Side-chain replacements in a nanobody directed at a nuclear transport factor 2 family protein

The target was a nuclear transport factor 2 family protein, or possibly one domain of it: MSDTPEKKGPAKPRREDVSSPDAIINAFYDTISGPAGPRNWYRERSLYLEGARLIPIGNRVHKEGELQIMTVDQWIEDAKGYLEENDFYEAEIVRKTHAYGNLLQAFSTYETRKDPKGAPIARGINSIQLLKKGGRWWIVNVMWDNESRSNPIPEEFLPYLW

The starting nanobody, numbered sequentially along its chain like the target, was: QVQLQESGGGLVQPGGSLRLSCAASGFTFSGGAMRWYRQAPGEEREFVAFINYSGSLTNYADSVKGRFTISRDNGKNTLYLQMNSLKPEDTAVYFCVADDFFNEESWGQGTQVTVSS

All structures and binding effects described here, however plausible, were computed and not measured.

The Phe101Leu variant was predicted to lose affinity for the target. In the starting design, Phe101 of the binder's CDR3 loop lay against target Tyr82 and Phe88. With leucine, the complex could not be placed reliably, so the value of an aromatic ring beside these aromatic partners could only be inferred. The starting sequence remained the working design.

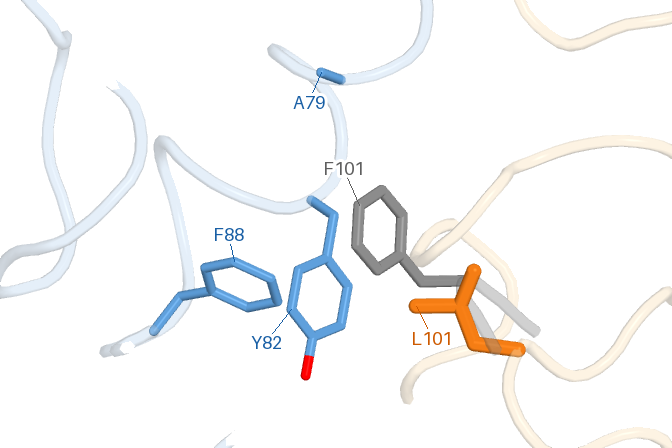
Phe101Leu, overlaid on the earlier pose near target Ala79, Tyr82 and Phe88, with the old side chain gray, the new one orange and target residues blue. Only one of the repeated predictions is pictured each time, with dashes for its possible hydrogen bonds; the text follows the consensus of the predictions, so the two can differ.

When Phe50Tyr + Asn52Gln was introduced in CDR2, the computed verdict for binding was impairment. Phe50 had rested on target Gln68, while Asn52 had only grazed Gln68 and Asp78. Both replacements added bulk, but the variant's binding geometry was too uncertain to interpret, and neither could be blamed individually. Both were dropped.

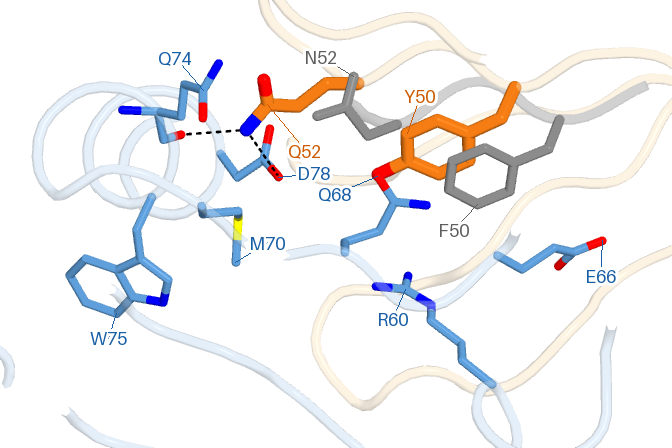
Phe50Tyr + Asn52Gln, with target residues including Glu66, Gln68, Gln74 and Asp78.

Checked in silico, Tyr53Thr + Asn103Gly looked like an upgrade. In CDR2, Tyr53 had leaned on Asp78 and Gly81 of a target helix, whereas threonine both packed against Asp78 and hydrogen-bonded to it. In CDR3, glycine gave up the hydrogen bond from Asn103 to target Arg60. Binder Ser54 also lost its bonds to Asp78, and Leu57 its contact with Gln68. A short hydroxyl side chain plausibly suited the carboxylate, although the credit could not be divided. The pair entered the working design.

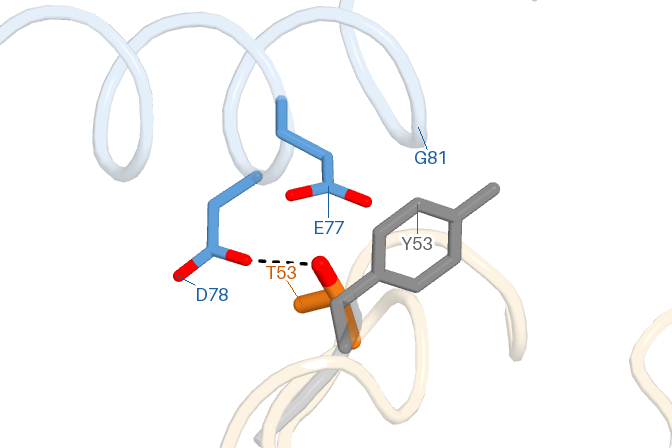
Tyr53Thr, with target Glu77, Asp78 and Gly81.

Relative to the working design, Phe50Asp seemed in the model to disfavor complex formation. Phe50 by now only brushed target Gly65, Glu66 and Gln68. Aspartate held no lasting contact, and binder Asn59 came away from Gly65. A negative charge may have been unwelcome near this acidic target loop, and phenylalanine was kept.

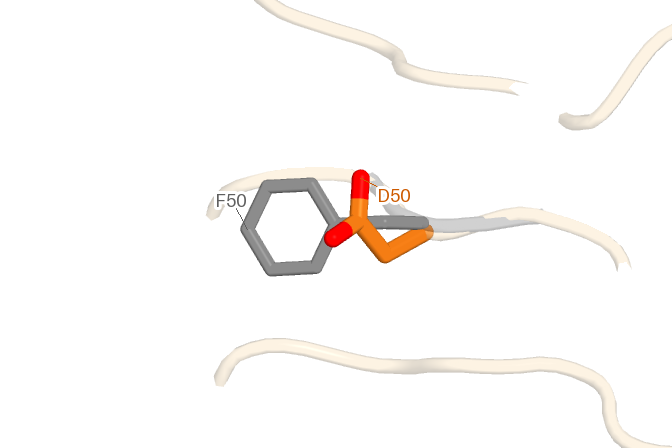
Phe50Asp, with the earlier binder overlaid on the new pose and no target residue near enough to draw.

Where Glu105Met was made in CDR3, the predicted affinity climbed. Glutamate had formed a salt bridge with target Lys63, while methionine settled against target Arg60 and Glu66. Binder Arg35 left the like-charged Lys63 and hydrogen-bonded to the backbone of Gly65 and Glu66, and Thr53 added a backbone bond to Asp78. A flexible, uncharged side chain apparently allowed a better fit to this loop of mixed charges, outweighing the lost bridge. Met105 was carried forward.

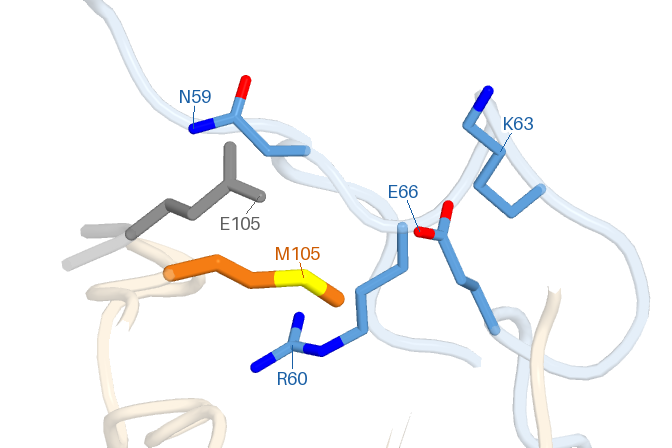
Glu105Met, with target Asn59, Arg60, Lys63 and Glu66.

The Thr28Leu variant was predicted to lose a great deal of affinity. Thr28 in CDR1 had packed against target Glu85 and hydrogen-bonded to Asn86, at the end of the helix. Leucine, which has no hydroxyl, maintained neither interaction, and a new contact between binder Leu57 and target Gln74 did not compensate. The site appeared to need a small polar residue, and threonine stayed.

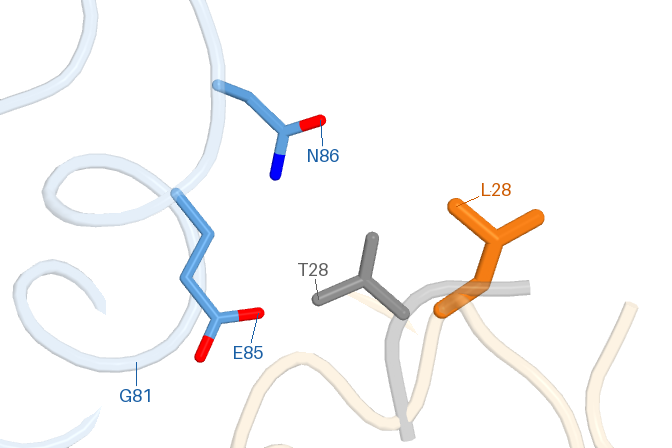
Thr28Leu, with target Gly81, Glu85 and Asn86.

With Arg35Lys introduced in CDR1, the modelled verdict was weaker binding. Arginine had lain against target Glu66 and bonded to the backbone of Gly65 and Glu66. Lysine lost these interactions yet remained close to the positive target Arg60. The broad guanidinium group, able to donate hydrogen bonds in several directions, probably mattered more than the charge. Arg35 was retained.

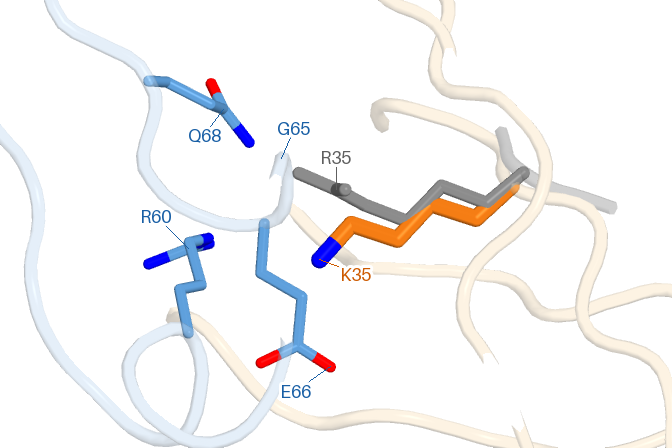
Arg35Lys, with target Arg60, Gly65, Glu66 and Gln68.

On computational testing, Leu57Lys in CDR2 looked like a downgrade. Leucine and lysine alike made only glancing contact with target Gln74, and the backbone bond from binder Thr53 to target Asp78 disappeared. The lysine seemed to have brought a charge without finding a partner for it, and it was not adopted.

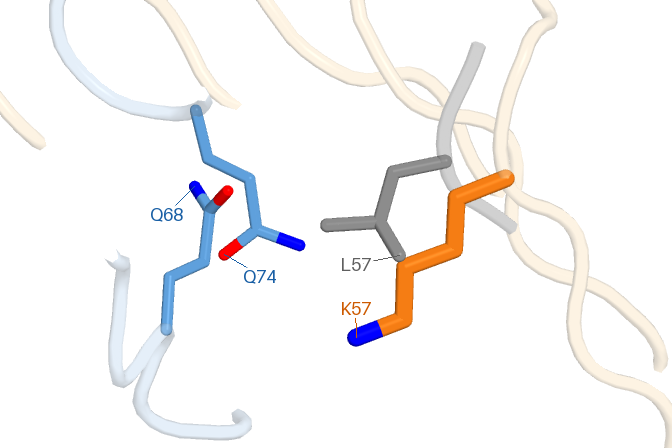
Leu57Lys, with target Gln68 and Gln74.

Compared with the working design, Asp99Thr was computed to make complex formation less favorable. Asp99 in CDR3 had packed against target Arg60 and formed a salt bridge with it, whereas the neutral threonine scarcely reached it. The backbone bond from binder Asp100 to Arg60 went too. Binder Asn52 gained a bond to target Glu77 as Ser54 lost its packing there. Charge pairing with Arg60 likely held this part of the loop in place, and aspartate was kept.

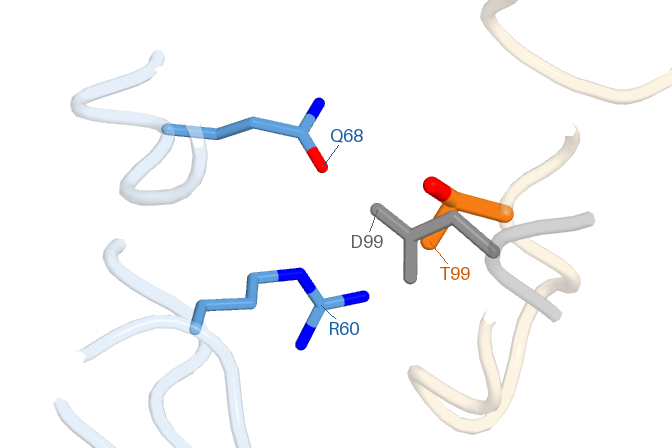
Asp99Thr, with target Arg60 and Gln68.

Where Phe101Ser was made, the predicted affinity fell sharply. In the working design, the CDR3 phenylalanine nestled among target Trp75, Ala79, Tyr82 and Phe88. Serine, like leucine before it, left no trustworthy model of the complex. Together the two variants suggested that this hydrophobic patch called for a large aromatic side chain, so Phe101 remained.

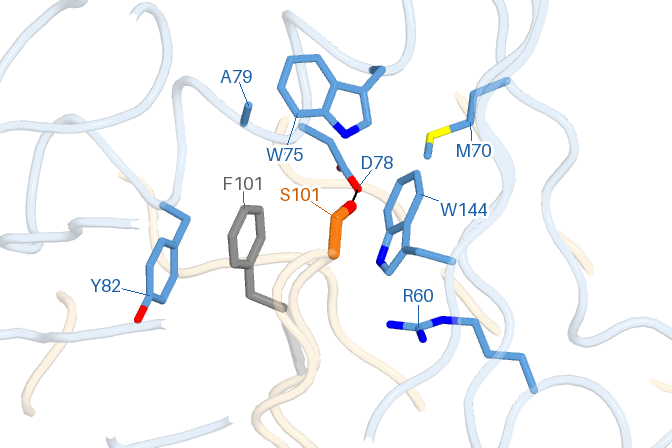
Phe101Ser, with target residues including Trp75, Ala79 and Tyr82.

The Gly31Leu variant was expected to lose affinity. Gly31 in CDR1 had just skimmed target Gly81 and Tyr82, and leucine formed no stable contact. Binder Thr28 lost its bond to target Asn86, while Asp99 and Phe101 lost their packing on Arg60 and Trp75, respectively. The added bulk may have displaced the loops where they ran close to the target, and the replacement was discarded.

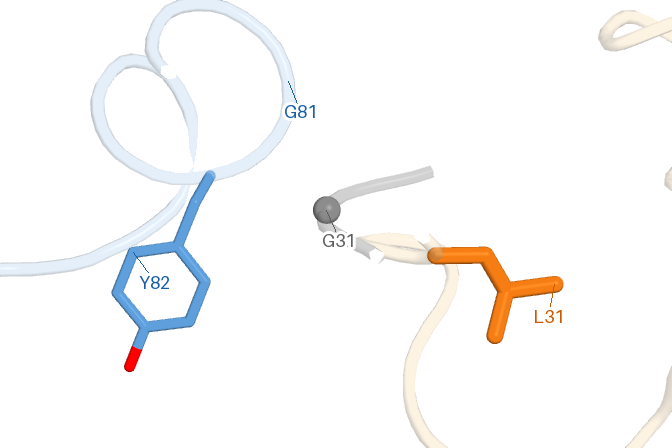
Gly31Leu, with target Gly81 and Tyr82.

When Leu57Arg was introduced, the computed verdict for binding was a large improvement. Whereas leucine had hardly met target Gln74, arginine lay against it and formed a salt bridge with Asp78. Binder Asn52 also gained a hydrogen bond to Asp78, although Thr53 lost its backbone bond there. Since lysine at this CDR2 position had been predicted to weaken binding, the benefit presumably came from the reach and shape of arginine, beyond charge alone. Arg57 joined the working design.

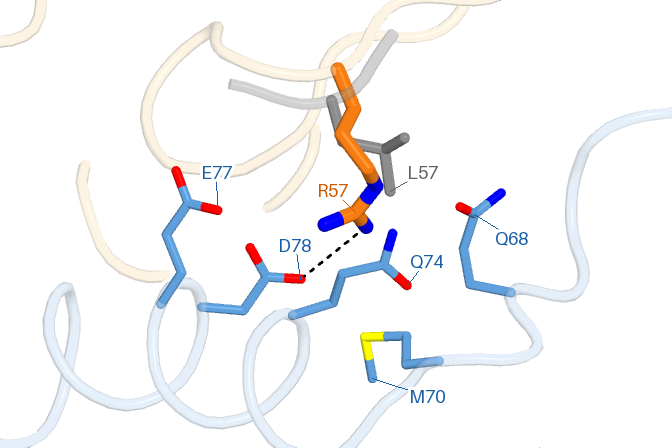
Leu57Arg, with target residues including Gln74, Glu77 and Asp78.

Examined in silico, Ala33Thr in CDR1 made little difference to binding. Alanine had no persistent target contact, and threonine only edged up to target Asp78. Binder Phe47 shifted from target Gly65 to Glu66, while Tyr37 lost its packing on Glu66 and Met105 its packing on Arg60. With no net gain evident, alanine was kept.

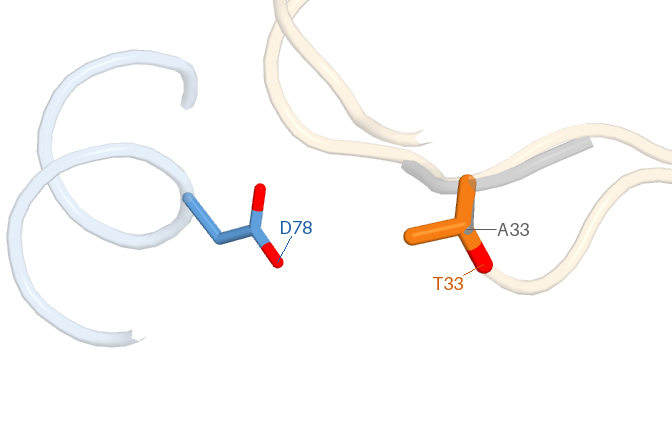
Ala33Thr, with target Asp78.

Relative to the working design, Phe102Val seemed in the model to leave complex formation about the same. Phe102 in CDR3 had covered target Tyr82, Phe88, Thr112, Ile121 and Ala122, with a backbone bond to Asn146, but valine retained only Phe88. Elsewhere, binder Phe47 and Asn59 gained contacts with target Glu66 and Gly65, while Thr28 and Tyr37 lost their packing on Tyr82 and Lys63. The contacts did not readily explain this tolerance. Phe102 stayed.

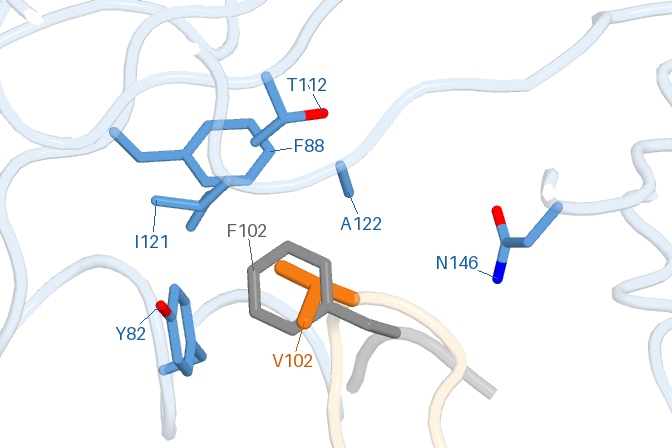
Phe102Val, with target Tyr82, Phe88, Thr112, Ile121, Ala122 and Asn146.

Where Ser30Gly + Ser54Tyr was made, the predicted affinity dropped steeply. Ser30 in CDR1 had hydrogen-bonded to target Glu85 and the Gly81 backbone, and Ser54 in CDR2 to Glu77. Glycine and tyrosine made none of these bonds, tyrosine resting on Gly81 instead, and binder Thr28 lost hold of target Tyr82 and Asn86. New bonds from binder Gly103 and Glu104 to target Arg60 and Asn59 did not compensate. Weaker anchoring along the helix was the likely cause, though neither replacement was tested alone. Both were rejected.

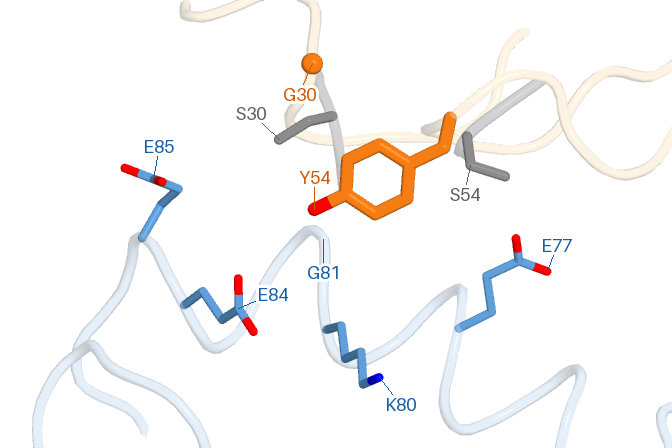
Ser30Gly + Ser54Tyr, with target residues including Glu77, Gly81 and Glu85.

The best design overall carried Tyr53Thr + Leu57Arg + Asn103Gly + Glu105Met. It had a confidently modelled interface and was predicted to bind far better than the starting nanobody: QVQLQESGGGLVQPGGSLRLSCAASGFTFSGGAMRWYRQAPGEEREFVAFINTSGSRTNYADSVKGRFTISRDNGKNTLYLQMNSLKPEDTAVYFCVADDFFGEMSWGQGTQVTVSS

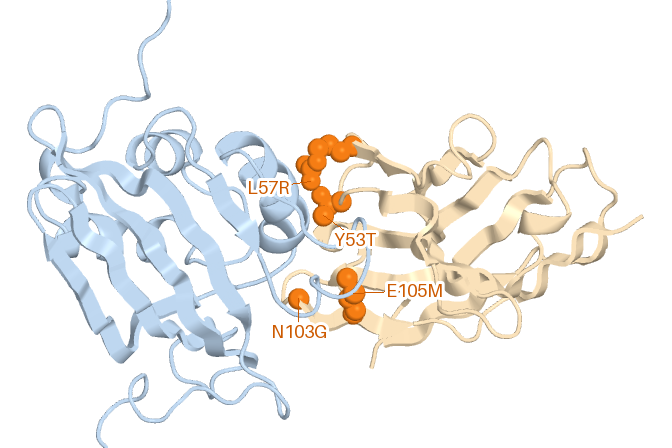
The whole final complex, with the target pale blue, the binder pale orange and the side chains that differ from the start as orange spheres.

Along the target's acidic helix, the predictions favored arginine at binder position 57 to pair with Asp78, and small hydroxyl side chains facing Glu77, Asp78, Glu85 and Asn86. The evidence was direct for Thr28, but came only from paired replacements for Ser30, Thr53 and Ser54. On the hydrophobic patch around target Tyr82 and Phe88, they favored phenylalanine at position 101, while position 102 tolerated valine. Against the target loop from Arg60 to Glu66, they favored an acid at 99, arginine at 35 and methionine over glutamate at 105. They disfavored lysine at 35 or 57, an acid at 50, leucine at 28 or 31, and a smaller, nonaromatic side chain at 101.